Scientist: What is the target?

Colleague: Anaphase-promoting complex subunit 10, part of a ubiquitin ligase that drives cells through mitosis. The site spans several strands, neighbouring loops and a short helical stretch.

Scientist: Here is the target sequence: MTTPNKTPPGADPKQLERTGTVREIGSQAVWSLSSCKPGFGVDQLRDDNLETYWQSDGSQPHLVNIQFRRKTTVKTLCIYADYKSDESYTPSKISVRVGNNFHNLQEIRQLELVEPSGWIHVPLTDNHKKPTRTFMIQIAVLASHQNGRDTHMRQIKIYTPVEESSIGKFPRCTTIDFMMYRSIR

And the starting binder, a 71-residue minibinder: QSEEEEEELEEEIRRLSKFFIDFVNFVAQNAGSSGLEEQLQQLYRQYQEALREIQEEEEEEEEEESSSSSQ

This is the structural model for those sequences.
Amino acid sequence: MTTPNKTPPGADPKQLERTGTVREIGSQAVWSLSSCKPGFGVDQLRDDNLETYWQSDGSQPHLVNIQFRRKTTVKTLCIYADYKSDESYTPSKISVRVGNNFHNLQEIRQLELVEPSGWIHVPLTDNHKKPTRTFMIQIAVLASHQNGRDTHMRQIKIYTPVEESSIGKFPRCTTIDFMMYRSIR
Amino acid sequence: QSEEEEEELEEEIRRLSKFFIDFVNFVAQNAGSSGLEEQLQQLYRQYQEALREIQEEEEEEEEEESSSSSQ
Repeated sequence: MTTPNKTPPGADPKQLERTGTVREIGSQAVWSLSSCKPGFGVDQLRDDNLETYWQSDGSQPHLVNIQFRRKTTVKTLCIYADYKSDESYTPSKISVRVGNNFHNLQEIRQLELVEPSGWIHVPLTDNHKKPTRTFMIQIAVLASHQNGRDTHMRQIKIYTPVEESSIGKFPRCTTIDFMMYRSIR
Repeated sequence: QSEEEEEELEEEIRRLSKFFIDFVNFVAQNAGSSGLEEQLQQLYRQYQEALREIQEEEEEEEEEESSSSSQ
């Protein structure tokens, strides 16, 4: 069973965040791209603004590399692509790979997109529906619509299940909270 | 015990540094884009932030274990 013509959009990932069962964890990763035009890079993929986009500037495949500093549980990847806005820059075939580094990547999902119009939810679970533990995620745009060479993506979000245990959880502390702890003590 | 914590921190930093070097080589090998300089600057900024977070997390753990009012 498939739609006869177009890839339907999935739900807004903020609905998942509101359930409290997942947390967006991409801010804990280091991001790199195979290419980009100046001003159309990683910041545009992560700014929560669907009017901005990454634009590649090179040959296929176009790659987004996402690396965590420790082995991380990942459940769902969300990508925003919109054919009406991006036309031939819109990805049509994507490979998602995971592994320890660039040399140990294994494809866990391959998607074919037909004129997508919104969020695409990519499960990162194994055959037993358990989330994947990985150091690195690579998103490869293998083809774009209308034989376009370059690509656009407007947002990427990565979700991990929320841990209910308090053990091993530390706040990300690049803010006033850390400075206050150091100053007071 | 604290030697084990220092070894774990050193290993995490070493791993992050290896990943950073791999990313720089990756970006340089795929260079041909007009955005190469911006990407390298972004990558360096992200690396520095990750290092800072690792060190701040380790300092926070040490202070909680050793600096409590009764301990």

How do they meet?

Colleague: The binder's first helix lies against target N65, Q67 and F102, and its connecting loop meets target S35, C36 and D57. The second helix runs past target V30 to L33, and both helices reach target R69 and R70. Every structure and outcome here is computed, and none has been checked by experiment.

Scientist: What does E60Y do?

Colleague: Predicted binding is unchanged. Binder E60, in the second helix, has no lasting target contact, and tyrosine only grazes target P171, probably too little to matter. The starting design remains the parent, the best so far, on which each mutant is built.

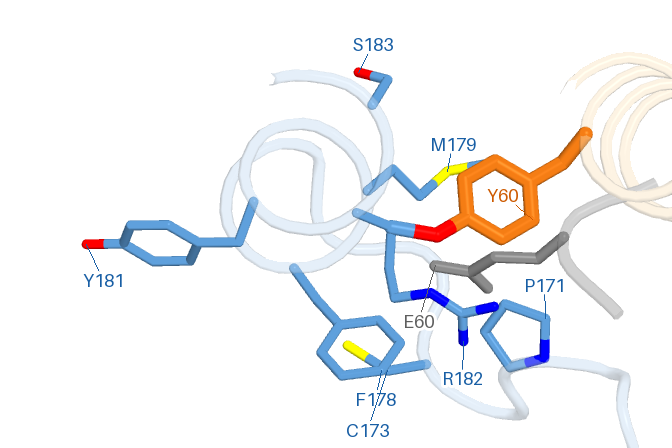
E60Y near target P171, with the old side chain gray, the new one orange and target residues blue. Only one of the repeated predictions is pictured each time, with dashes for its possible hydrogen bonds; only those that persist from model to model count as bonds in the text.

Scientist: And F26Y, in the first helix?

Colleague: Predicted binding is weaker. The phenylalanine rests against target S34, L63, N65 and F102, whereas tyrosine keeps only S34 and L63. The added hydroxyl may be hard to accommodate on this partly hydrophobic patch. F26 stays.

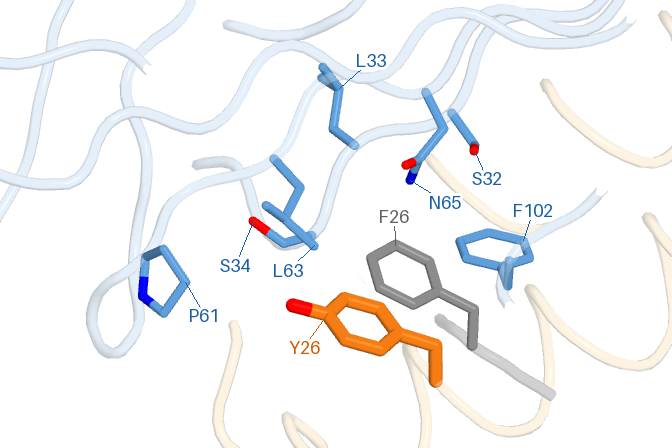
F26Y with target S34, L63, N65 and F102.

Scientist: How about E53D?

Colleague: It leaves predicted binding unchanged. Either acid at this second-helix position just brushes target R69. Elsewhere, binder F26 picks up target L33 and binder N30 hydrogen-bonds to the backbone of target S34, without evident benefit. The mutation is dropped.

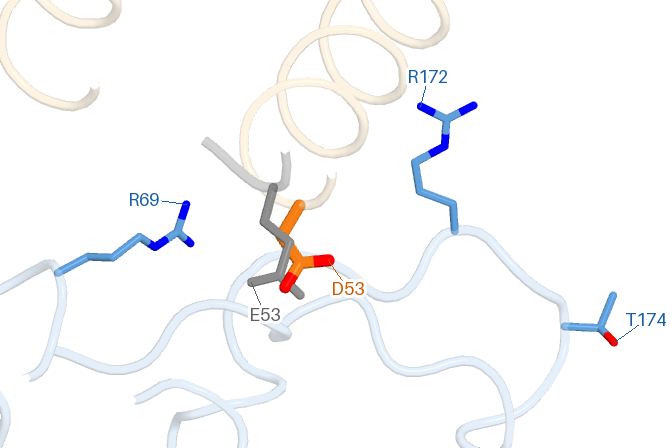
E53D near target R69.

Scientist: What happens with F19W+E56W+E57D?

Colleague: Predicted binding is reduced, and the mutant cannot be placed reliably on the target. In the parent, F19 in the first helix lies against target Q67. In the second helix, E56 has no persistent contact, while E57 forms salt bridges with target R69 and R70. Tryptophan might crowd Q67, or the shorter aspartate might fall short of the arginines, but the effects cannot be separated. None is kept.

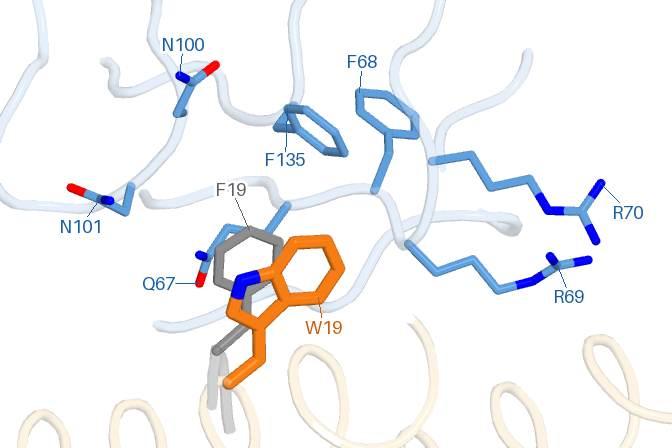
F19W with target Q67, R69 and F135.

Scientist: Q39V?

Colleague: That gives weaker predicted binding. Binder Q39, early in the second helix, hydrogen-bonds to the backbone of target L33 and sits against target L33, S35 and C36. Valine is shorter and has no amide to make that bond, a plausible cause, though the mutant's pose is too uncertain to confirm it. Glutamine stays.

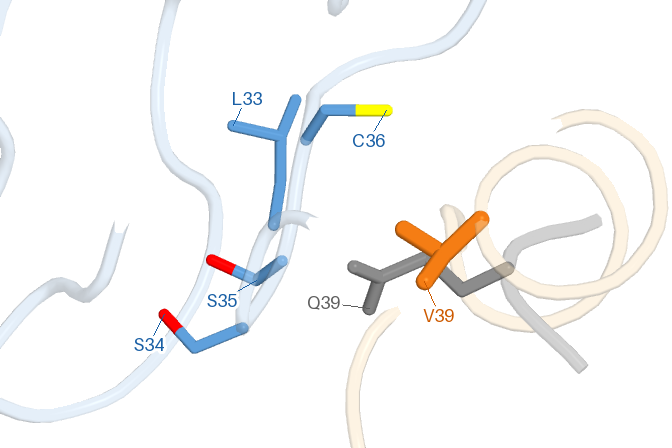
Q39V with target L33, S35 and C36.

Scientist: What about S33M, in the loop?

Colleague: Predicted binding is reduced, with no dependable bound structure. Binder S33 nestles against target S35 and D57, so I infer that a long, nonpolar methionine is a poor match for this close, polar spot. The parent keeps serine.

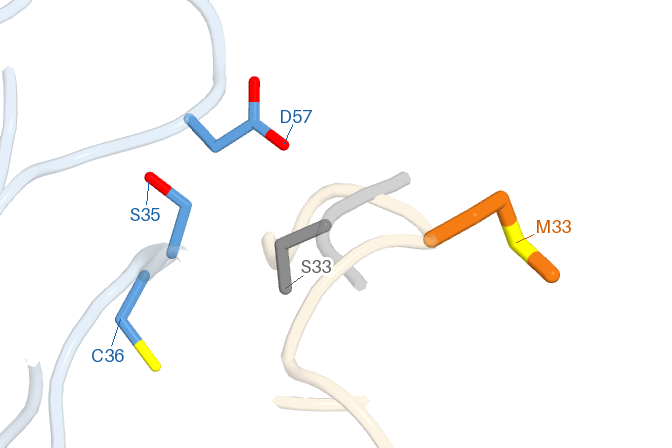
S33M with target S35, C36 and D57.

Scientist: And G35R+L43P+E59K?

Colleague: Predicted binding is far weaker, and the binder's placement becomes uncertain. In the parent, loop residue G35 makes a backbone-to-backbone hydrogen bond with target C36. In the second helix, L43 skims target V30 and W31, and E59 holds no contact. Replacing glycine could strain the loop, and proline could disrupt the helix, but no single mutation can be blamed. All are discarded.

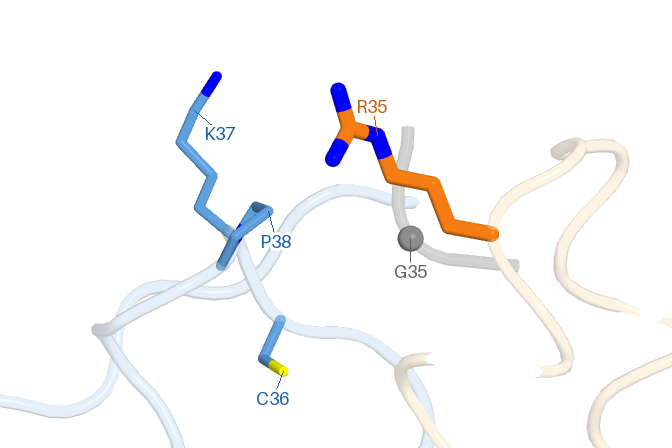
G35R with target C36, K37 and P38.

Scientist: How does Q46F fare?

Colleague: Its predicted binding is weaker. Binder Q46, in the second helix, leans on target V30 and W31 and hydrogen-bonds to the W31 backbone. Phenylalanine might seem suited to those neighbours, but it cannot supply the bond. That is a possible explanation only, since no trustworthy pose emerges. Q46 is retained.

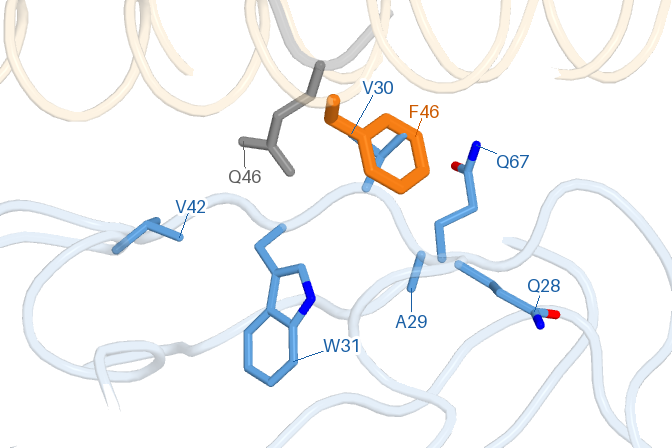
Q46F, with the mutant laid onto the parent's pose, near target V30 and W31.

Scientist: What does E58Y do?

Colleague: Predicted binding is greatly improved, and this mutant becomes the parent. Yet neither side chain at this second-helix position keeps contact with the target. Binder F26 gains target L33 and binder N30 bonds to the backbone of target S34, but both also happen with E53D, to no effect. The contacts don't explain this result.

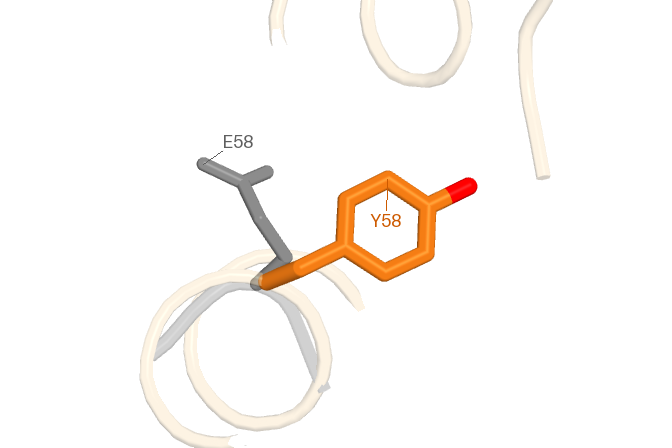
E58Y, with the old binder laid onto the new pose and no target residue close enough to draw.

Scientist: On that parent, E12Q?

Colleague: Predicted binding is much weaker. Binder E12, in the first helix, forms salt bridges with target R69 and R70, while glutamine manages only a hydrogen bond to R69. The pose shifts, and binder F26 loses target L33. Because the side chains are similar in size, the negative charge seems to be what anchors this end. E12 stays.

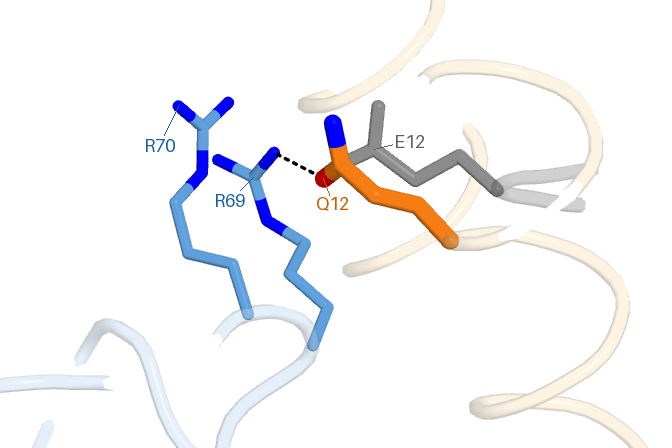
E12Q with target R69 and R70.

Scientist: And F23H?

Colleague: Predicted binding is stronger. Phenylalanine at this first-helix position contacts target V30, W31, S32, N65, Q67, F102 and M136. Histidine gives up W31 and M136 but still fits against V30, S32, N65 and F102, and it hydrogen-bonds to S32 and Q67. A ring with polar nitrogens probably suits these polar neighbours better. Binder R45 also gains a salt bridge with target D43. This is the new parent.

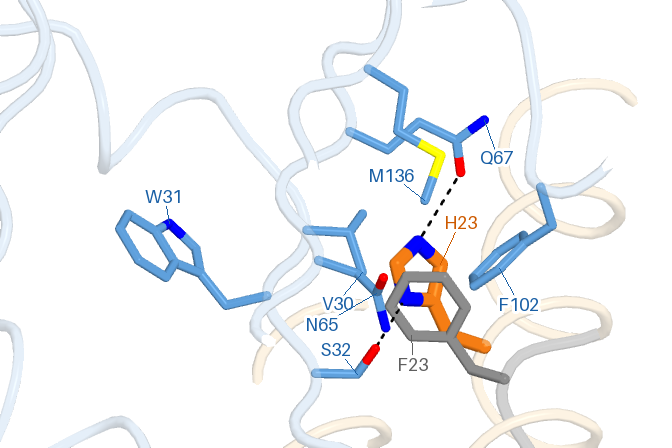
F23H with target V30, S32, N65, Q67 and F102.

Scientist: What about Q1I+E6M+N30Q?

Colleague: Together they leave predicted binding about the same. At the binder's tip, Q1 grazes target R185 and isoleucine does not, while position 6 has no regular contact either way. In the loop, glutamine rests on target S34 instead of bonding to its backbone as N30 does. The salt bridge from binder R45 also disappears. The parent stands.

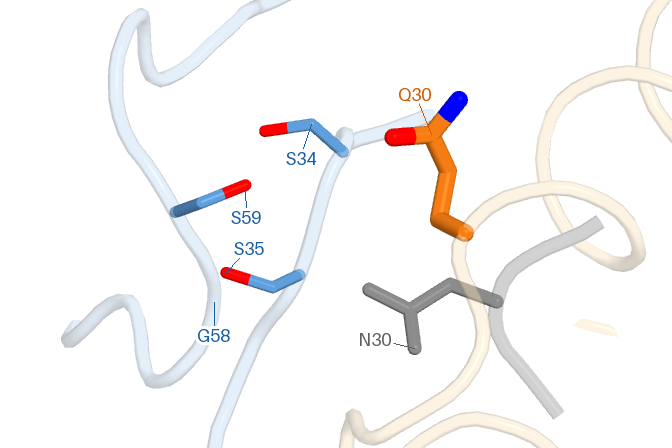
N30Q with target S34 and S35.

Scientist: E7R?

Colleague: Predicted binding is unchanged. Neither residue at this first-helix position engages the target, which may be why reversing the charge is tolerated. The binder's R45 salt bridge is again lost, suggesting it is dispensable. E7 remains.

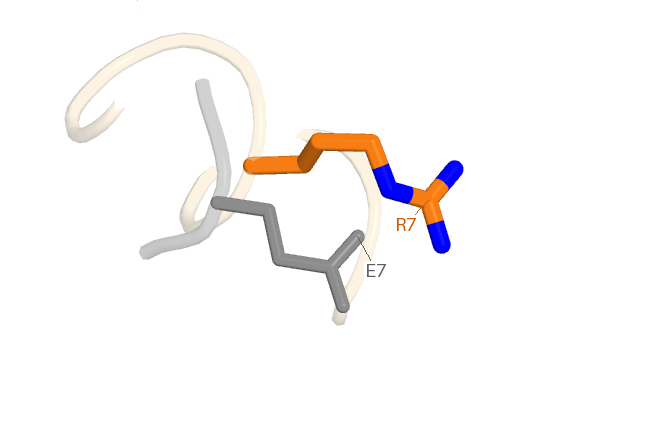
E7R, with the old binder laid onto the new pose and no target residue near enough to draw.

Scientist: And L9N+F19I+F20Y?

Colleague: Predicted binding is improved, and all three first-helix mutations are carried forward. Positions 9 and 20 have no sustained target contact before or after. F19 lies against target Q67, R69 and F135, and isoleucine keeps Q67 and R69 while trading F135 for V30. Binder Q39 loses touch with target C36. The smaller, branched residue may fit better, but nothing isolates its contribution.

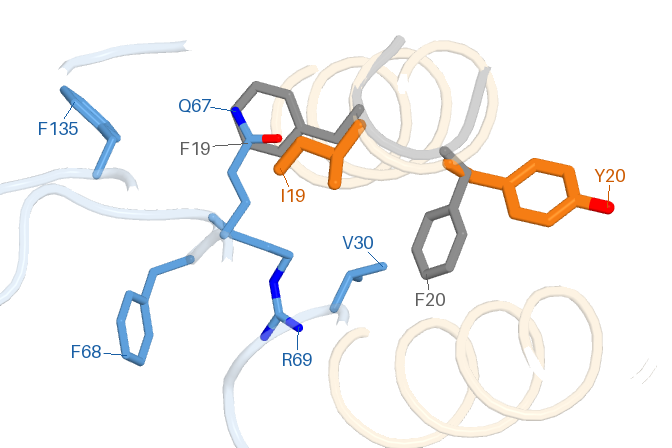
F19I and F20Y with target V30, Q67, R69 and F135.

Scientist: What does A50L do?

Colleague: It makes no real difference to predicted binding. Alanine, in the second helix, only brushes target R69, and leucine reaches target Q28. Meanwhile binder L16 loses target R69 and binder Q46 loses target V30, so gains and losses may cancel. A50 stays.

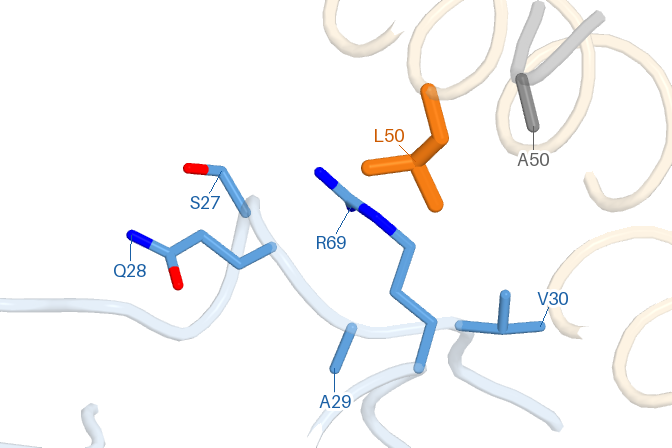
A50L with target Q28, V30 and R69.

Scientist: Which design is best overall?

Colleague: The one carrying L9N+F19I+F20Y+F23H+E58Y, with a confidently modelled interface and far stronger predicted binding than the start. Its sequence is: QSEEEEEENEEEIRRLSKIYIDHVNFVAQNAGSSGLEEQLQQLYRQYQEALREIQEEYEEEEEEESSSSSQ

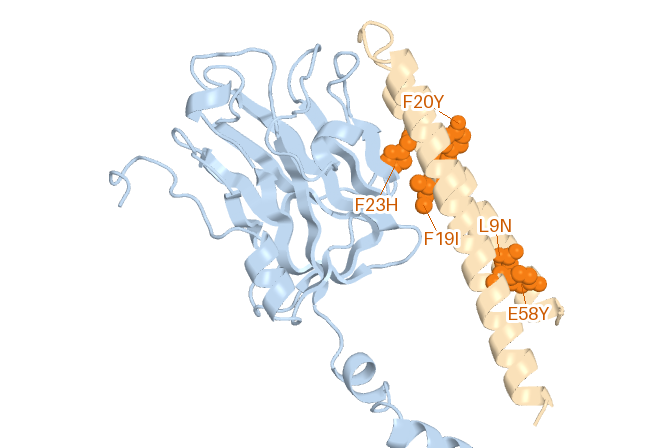
The final complex, with the target pale blue, the binder pale orange and side chains that differ from the start as orange spheres.

Scientist: So what does this target want from a binder?

Colleague: The predictions favor an acid at binder position 12, facing target R69 and R70. They favor histidine at 23, bonding to target S32 and Q67, and phenylalanine at 26, against target L63 and F102. Glutamines at binder 39 and 46 reach the backbone of target L33 and W31, and a small polar residue at binder 33 suits target D57. Tyrosine at binder 58 helps for unclear reasons, while the support for I19, G35 and E57 comes only from combined mutations and modelled contacts.

On the binder, the predictions argue against neutralizing E12, adding a hydroxyl to F26, or swapping S33, Q39 or Q46 for hydrophobic residues that give up their polar groups.